Scientist: The target is the ribosomal protein S18 acetylase RimI from Streptomyces wuyuanensis, with this sequence: MSDLRTRAAGPADLDAVLAFWKTAAEGTSISDDRDGVERLVARDPAALILAERDGALVGTVIAGFDGWRCHLYRLAVRPDHRRQGIAGALLRAAEERFLRLGGRRGDAMVLDRNESAHPAWRAAGYAPEPQWSRWVKPLA

The starting binder is: GYKIKEVNLPDFKALFLVDKETDKKVLAAVLYEGKYYVVWFDDGYADYAEKISEKEAEKYIELIRKLAQ

Modelled complex:
Amino acid sequence: MSDLRTRAAGPADLDAVLAFWKTAAEGTSISDDRDGVERLVARDPAALILAERDGALVGTVIAGFDGWRCHLYRLAVRPDHRRQGIAGALLRAAEERFLRLGGRRGDAMVLDRNESAHPAWRAAGYAPEPQWSRWVKPLA
Amino acid sequence: GYKIKEVNLPDFKALFLVDKETDKKVLAAVLYEGKYYVVWFDDGYADYAEKISEKEAEKYIELIRKLAQ
């Protein structure tokens, strides 16, 4: 099996990451522009984690730590590389980072329509919290 | 060798196959919201779920129990 490696993204990776998300990520985010991701990496150099195989980008996760809470964003795997352990490796890297930073709980936003993702997240130890809802306001 | 871990919650029932030496999950037969799945793990971390029939779930449960003997 080819080696799968994870590493933190640097500024030179960001164009490739943005292109990757156009094809591999589900949903869109107002923060998926170059300036937004650039600010993320500048503020937290270890947050954007890349998975690579044979020198190619095959997955991402943002393991965001805001100094208080741990948030997963942009867990994405290249469509032709799914079911090969890449999502698992990315989750491992993100959770290990959270533990090193003193995190006690991680959360993720999971699309309702992504039906098969729900039991995978549940089996990974994540659970929905239906007593809360997310209220959103555009600021720009 | 292998061992079993069983979870029985209102929304989530699972039978995990776990490596005894590493304590890492390998796969699980899952009933979630009335539907059956197999969940595959890599290095102990969940990688993906595949929706399966009840008959297929029974086969995975049987395999898990056999391997954990």
């Amino acid at each position: 099996m080819s080696d799968l490696r994870t590493r933190a993204a640097g500024p030179a990776d960001l164009d490739a990451v943005l292109a990757f998300w156009k094809t591999a990520a589900e949903g869109t985010s107002i923060s998926d522009d170059r300036d937004g991701v650039e600010r993320l990496v500048a503020r937290d150099p270890a947050a954007l984690i890349l998975a690579e195989r044979d020198g190619a980008l095959v997955g991402t996760v943002i393991a965001g730590f805001d100094g208080w809470r741990c948030h997963l964003y942009r867990l994405a795997v290249r469509p032709d590389h799914r079911r090969q352990g890449i999502a698992g490796a990315l989750l491992r890297a993100a959770e290990e980072r959270f533990l090193r930073l003193g995190g006690r709980r991680g959360d993720a936003m999971v699309l309702d329509r992504n039906e098969s993702a729900h039991p995978a997240w549940r089996a990974a130890g994540y659970a929905p919290e239906p007593q809360w809802s997310r209220w959103v306001k555009p600021l720009a | 060798g292998y061992k079993i871990k069983e979870v029985n919650l209102p929304d989530f029932k699972a039978l995990f196959l776990v490596d005894k030496e590493t304590d890492k999950k390998v796969l699980a037969a899952v009933l979630y919201e009335g539907k059956y799945y197999v969940v595959w793990f890599d290095d102990g971390y969940a990688d993906y779920a595949e929706k399966i029939s009840e008959k297929e779930a029974e086969k995975y449960i049987e395999l898990i129990r056999k391997l954990a003997q």

Colleague: All the structures and binding effects we discuss are computed, not measured.

Scientist: The first trial puts tryptophan in place of the binder's Tyr37, which rests against the target's Pro119. Would swapping to this variant improve our hit?

Colleague: Yes, it is a predicted improvement and becomes the best design so far. Trp37 keeps Pro119 and also reaches the target's Glu115 and Ser116. The larger ring probably covers more of that helix.

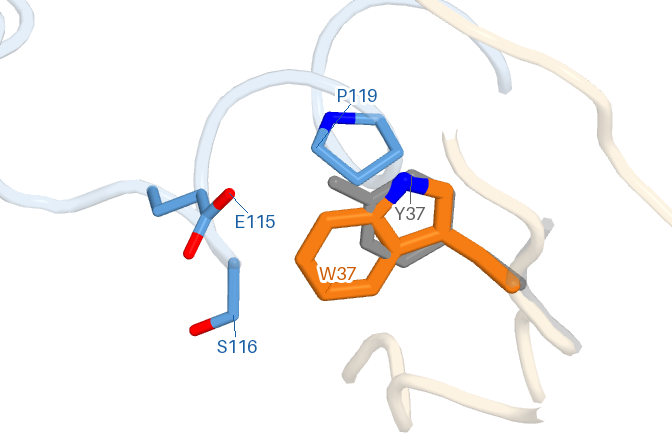
Tryptophan in place of Tyr37 near Glu115, Ser116 and Pro119, with the old side chain gray, the new one orange and target residues blue. In every panel, a dashed line is a polar contact in that particular model; the discussion ignores those that don't recur across predictions.

Scientist: The binder's Tyr32 lies against the target's His118, Pro119 and Arg122, and its Lys35 forms a salt bridge with Glu115. Would phenylalanine in place of Tyr32, with glutamate in place of Lys35, make it better?

Colleague: Probably not; it looks worse. Phe32 keeps the same partners, but Glu35 has none, and the binder's Lys51 pairs with Glu115 instead. Putting a negative charge near Glu115 is the likelier cause, though the two mutations aren't separated.

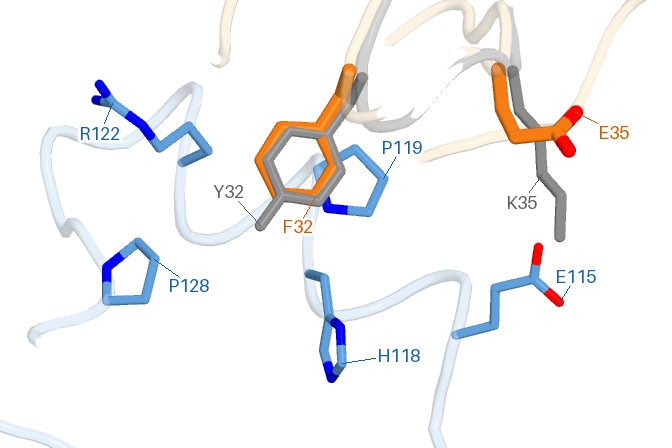
Phenylalanine in place of Tyr32 and glutamate in place of Lys35, with the target's Glu115, His118, Pro119 and Arg122.

Scientist: Next come glutamate in place of Asp43, which pairs with the target's Arg92, and phenylalanine in place of Tyr48, which leans on the target's Arg83. Would dropping this variant mean missing a better binder?

Colleague: No, it is predicted to bind about the same. Glu43 loses the salt bridge, while Phe48 still meets Arg83. Unless the effects cancel, neither that bridge nor the tyrosine hydroxyl seems to matter much.

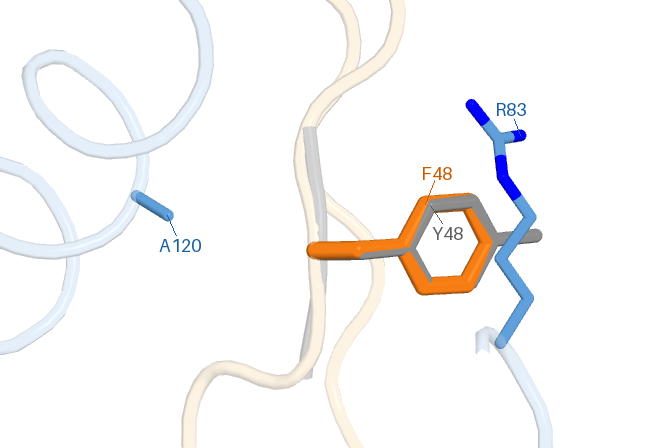
Phenylalanine in place of Tyr48, with the target's Arg83 and Ala120.

Scientist: The binder's Phe12 touches the target's Arg122 and Ala123. What would you expect from tyrosine in its place?

Colleague: Expect roughly unchanged binding. Tyr12 stays against Arg122 but leaves Ala123, and the added hydroxyl finds no evident partner.

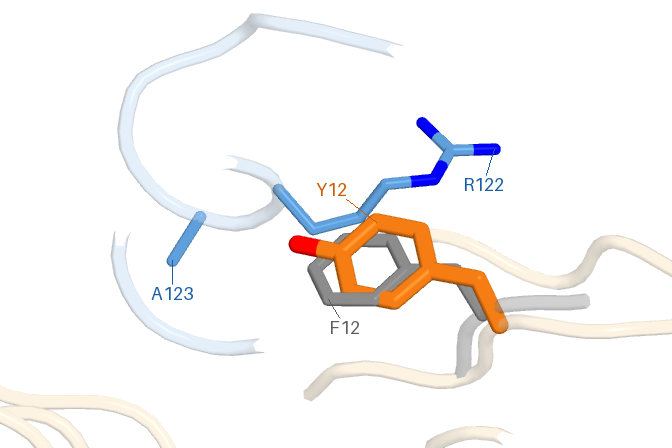
Tyrosine in place of Phe12, with the target's Arg122 and Ala123.

Scientist: Should glutamine in place of Tyr48, the ring against the target's Arg83, bind worse than the best design so far?

Colleague: Yes, the prediction is far worse, and the binder has no reliable placement on the target. Since phenylalanine is tolerated here, the ring is probably what matters, offering the arginine a flat surface that flexible, polar glutamine cannot.

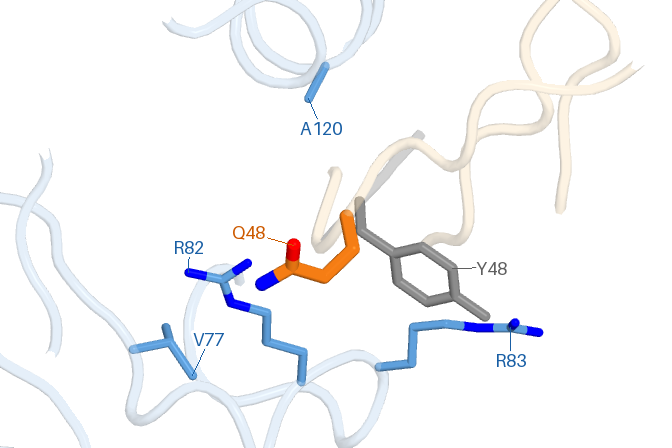
Glutamine in place of Tyr48, with the target's Val77, Arg82, Arg83 and Ala120.

Scientist: Would methionine in place of Tyr32, beside the target's His118, Pro119 and Arg122, improve our hit?

Colleague: No, it's predicted to be a lateral change. Met32 touches the same residues. Elsewhere, the binder's Lys25 gains a hydrogen bond to the backbone of Ala123, and its Val39 meets Pro119. Nonpolar bulk seems sufficient at position 32, aromatic or not.

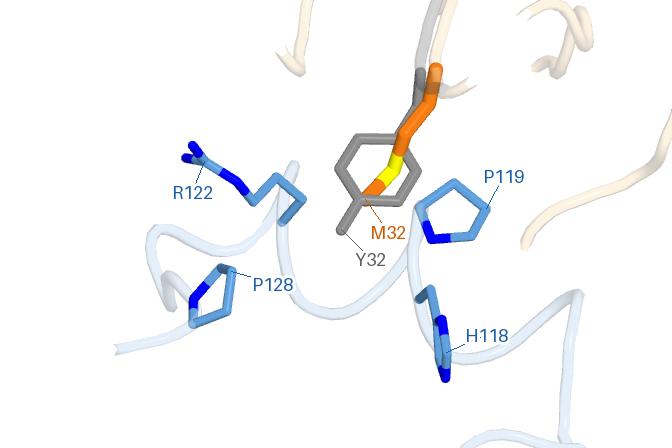
Methionine in place of Tyr32, with the target's His118, Pro119, Arg122 and Pro128.

Scientist: Glu50, in the binder's fifth strand, only grazes the target's Arg83. Would glycine in its place make the binder better?

Colleague: Probably not; it looks far worse, with no trustworthy bound arrangement. So faint a contact hardly explains that. Glycine may loosen this strand, which carries much of the interface, and it also removes a negative charge near the arginine.

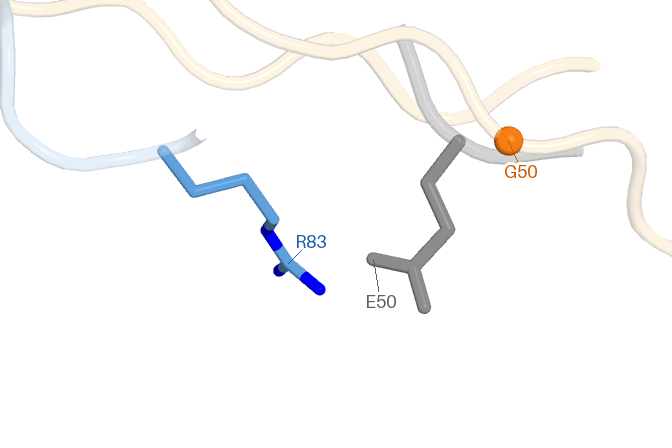
Glycine in place of Glu50, with the target's Arg83.

Scientist: Now aspartate in place of Leu9, which just brushes the target's Arg122, comes with glycine in place of Glu33, a loop residue with no lasting target contact. Would skipping the pair cost us a better binder?

Colleague: Yes, keep it; predicted binding improves, and both mutations carry forward. Asp9 forms a salt bridge with Arg122, which the binder's Asp11 also engages. That is a plausible source of the gain, but Gly33, though still without a target contact, might help the loop turn. Neither is tested alone.

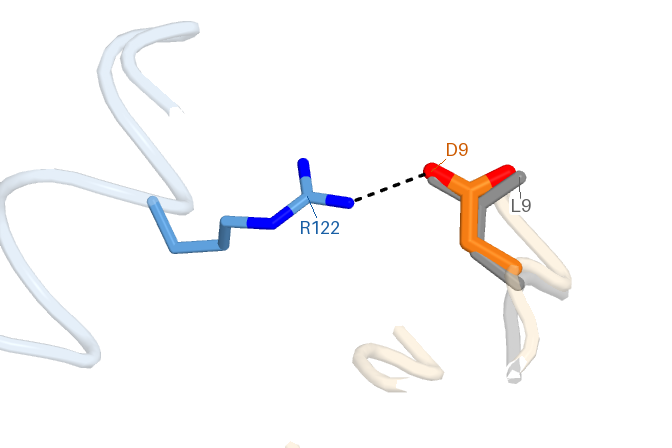
Aspartate in place of Leu9, with the target's Arg122.

Scientist: On this new background, what would you expect from tyrosine in place of Trp37, which spans the target's Glu115, Ser116 and Pro119?

Colleague: Expect weaker binding, likely, so tryptophan stays. Tyr37 reaches only Pro119. The reversal supports the idea that the broader ring helps by covering more surface.

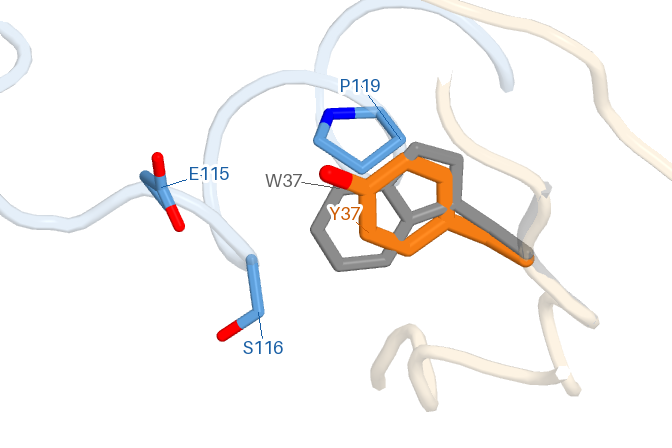
Tyrosine in place of Trp37, with the target's Glu115, Ser116 and Pro119.

Scientist: Should aspartate in place of Glu50, at the fringe of the target's Arg83, bind worse than the best design so far?

Colleague: No, it should bind about the same. Asp50 makes a salt bridge with Arg83, while the binder's Ala49 loses touch with Ala120. These may offset each other; either acid appears acceptable where glycine is not.

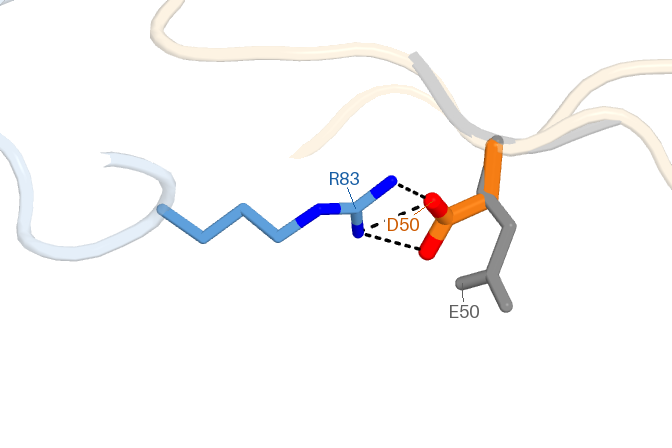
Aspartate in place of Glu50, with the target's Arg83.

Scientist: Asp42, in the binder's fourth strand, sits against the target's Gly85. Would switching to serine in its place improve our hit?

Colleague: Yes, it's a computed improvement, and Ser42 joins the best design so far. It touches the same glycine, so the contacts don't explain the gain. Perhaps a small neutral group is easier to bury there, or eases repulsion with the binder's Asp43 and Asp47.

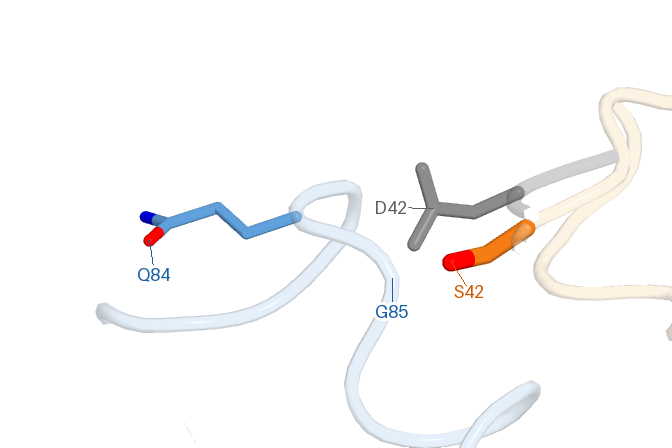
Serine in place of Asp42, with the target's Gln84 and Gly85.

Scientist: The binder's Val39 now nestles against the target's Ala120 and Ala123. Would methionine in its place make the binder better?

Colleague: Probably not; it looks much worse. Met39 adds Pro119, but the interface shifts. The binder's Phe16 leaves Ala123, its Ala46 trades Ala124 for Ala120, and its Asp47 loses a hydrogen bond to the backbone of Ile86. New contacts from Asp47 to Arg83 and Lys51 to Glu115 don't compensate. The longer side chain probably crowds a snug fit.

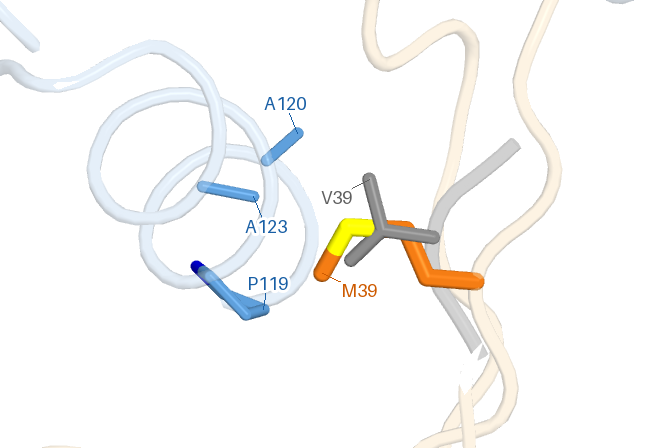
Methionine in place of Val39, with the target's Pro119, Ala120 and Ala123.

Scientist: Take asparagine in place of Lys35, the partner of the target's Glu115, plus lysine in place of Leu63, in the binder's helix with no steady target contact. If I leave this out, do I miss a better binder?

Colleague: No, modelled binding is about the same. Asn35 hydrogen-bonds to Glu115, the binder's Lys51 supplies a salt bridge to it, and Lys63 makes no contact. A neutral donor at position 35 apparently suffices in this combination.

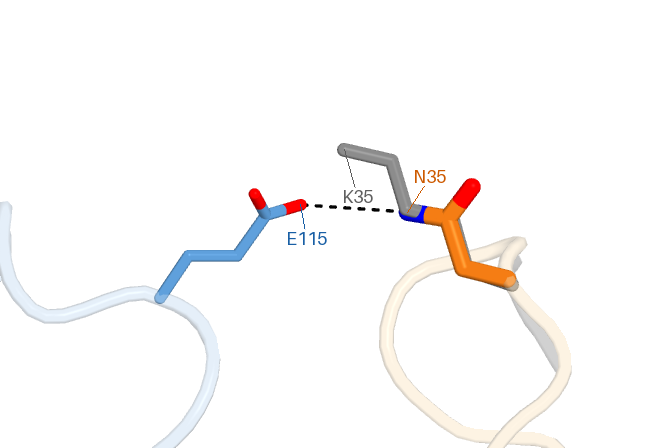
Asparagine in place of Lys35, with the target's Glu115.

Scientist: What would you expect from leucine in place of Phe16, which touches the target's Ala123, together with arginine in place of Lys35, opposite Glu115?

Colleague: Expect weaker binding. Arg35 keeps the salt bridge, but Leu16 no longer reaches the target. The binder's Val39 also loses Ala120, while its Glu50 pairs with Arg83. I suspect the missing ring, although the arginine could contribute.

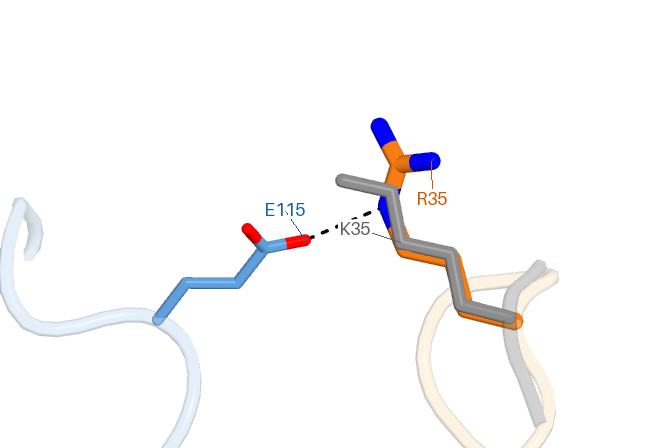
Arginine in place of Lys35, with the target's Glu115.

Scientist: The binder's Asp47 lies against the target's Gly85 and hydrogen-bonds to the backbone from Gly85 through Gly88. Should tryptophan in its place bind worse?

Colleague: Yes, it is predicted to be far worse. Trp47 touches Arg83 and Gly85, but those hydrogen bonds vanish. The binder's Val39, Ser42 and Ala46 lose contacts too, although Lys25 gains a bond to Ala123. A target helix begins here, and its exposed backbone NH groups likely suit a small carboxylate, which a bulky ring cannot imitate.

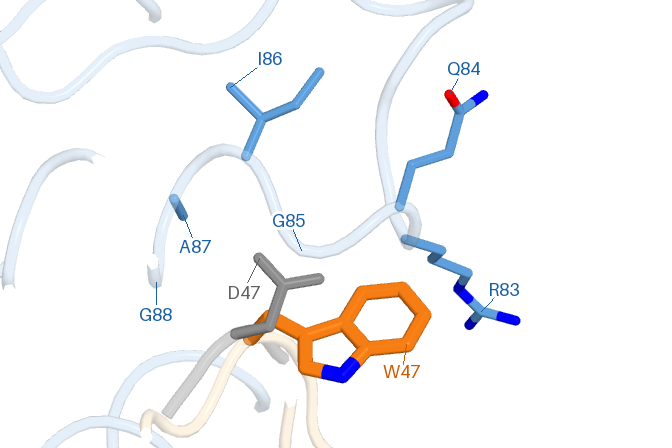
Tryptophan in place of Asp47, with the target's Arg83 through Gly88.

Scientist: Tyrosine in place of Phe12, against the target's Arg122 and Ala123, comes up again, now with Asp9 nearby. Would adopting it improve our hit?

Colleague: No, the predictions again show a lateral change. Tyr12 keeps Arg122 and gives up Ala123, so either ring seems adequate on both backgrounds.

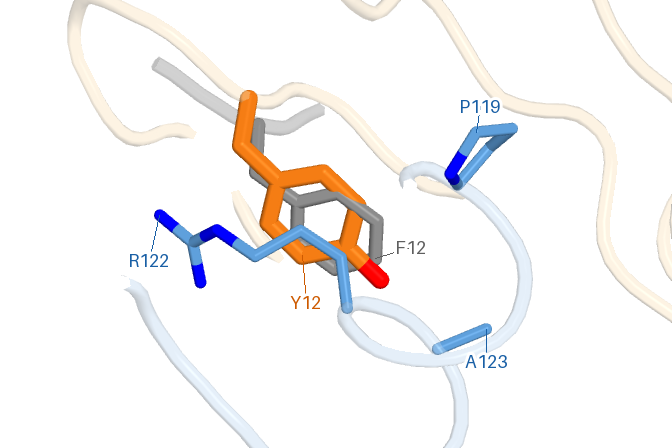
Tyrosine in place of Phe12, with the target's Pro119, Arg122 and Ala123.

Scientist: Would leucine in place of Trp37, the ring over the target's Glu115, Ser116 and Pro119, make the binder better?

Colleague: Probably not; it looks far worse, and no convincing complex emerges. Tryptophan leads tyrosine, and leucine falls well behind, which suggests that this patch needs a broad aromatic face beyond mere hydrophobicity.

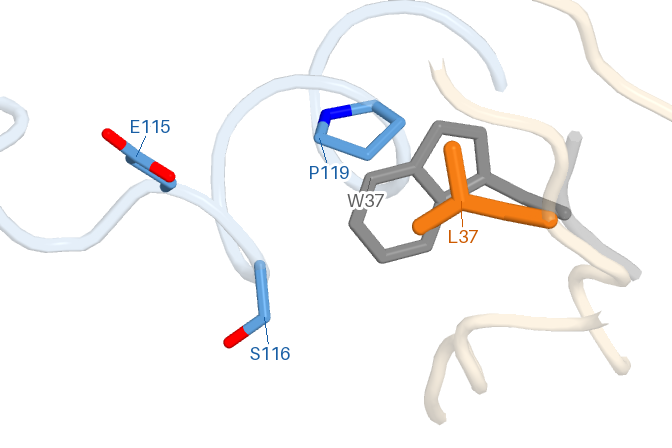
Leucine in place of Trp37, with the target's Glu115, Ser116 and Pro119.

Scientist: Consider phenylalanine in place of Asp11, which pairs with the target's Arg122, and tyrosine in place of Phe16, which meets Ala123. Would discarding this variant mean missing a better binder?

Colleague: No, drop it; predicted binding declines sharply. Phe11 has no stable target contact. Tyr16 stays on Ala123 and hydrogen-bonds to its backbone, and the binder's Glu50 pairs with Arg83. Losing the Arg122 salt bridge may be responsible, but so may the awkward burial of a hydroxyl.

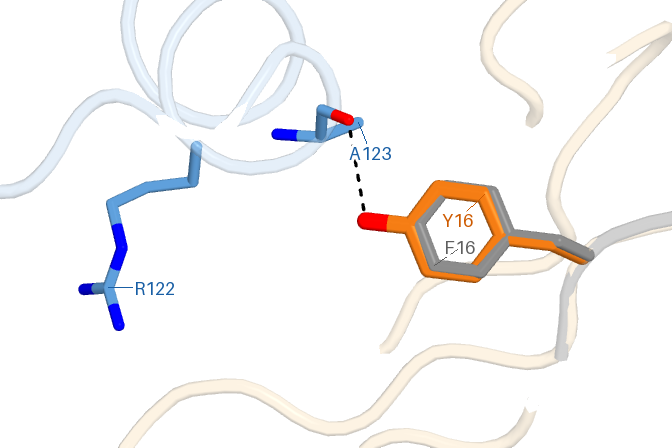
Tyrosine in place of Phe16, with the target's Arg122 and Ala123.

Scientist: Which design is best overall?

Colleague: The one carrying Asp9, Gly33, Trp37 and Ser42. It is predicted to bind far better than the start, with a confidently modelled interface. Its sequence is: GYKIKEVNDPDFKALFLVDKETDKKVLAAVLYGGKYWVVWFSDGYADYAEKISEKEAEKYIELIRKLAQ

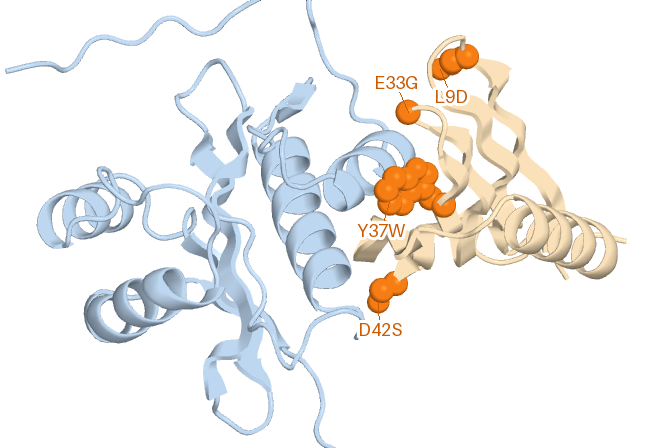
The final complex, with the target pale blue, the binder pale orange and side chains that differ from the start as orange spheres.

Scientist: So what does this target want from a binder?

Colleague: Along the target helix from Glu115 to Ala124, the predictions favor tryptophan at binder position 37 over Pro119, and compact valine at 39 against the alanines. Position 32 accepts tyrosine or methionine, and 12 phenylalanine or tyrosine. Evidence from paired mutations, which is less certain, favors aspartates at 9 and 11 facing Arg122, phenylalanine at 16, and lysine or asparagine at 35 facing Glu115.

Around the target's Arg83 to Gly88, they favor aspartate at binder position 47 to cap the helix, an aromatic ring at 48 against Arg83, serine at 42 and either acid at 50. The binder's Tyr45, Ala46 and Ala49 also line the interface but are never varied.

The predictions argue against shrinking the ring at 37, lengthening 39, putting bulk at 47, replacing the ring at 48 with glutamine, placing glycine at 50 and, more tentatively, setting an acid opposite the target's Glu115.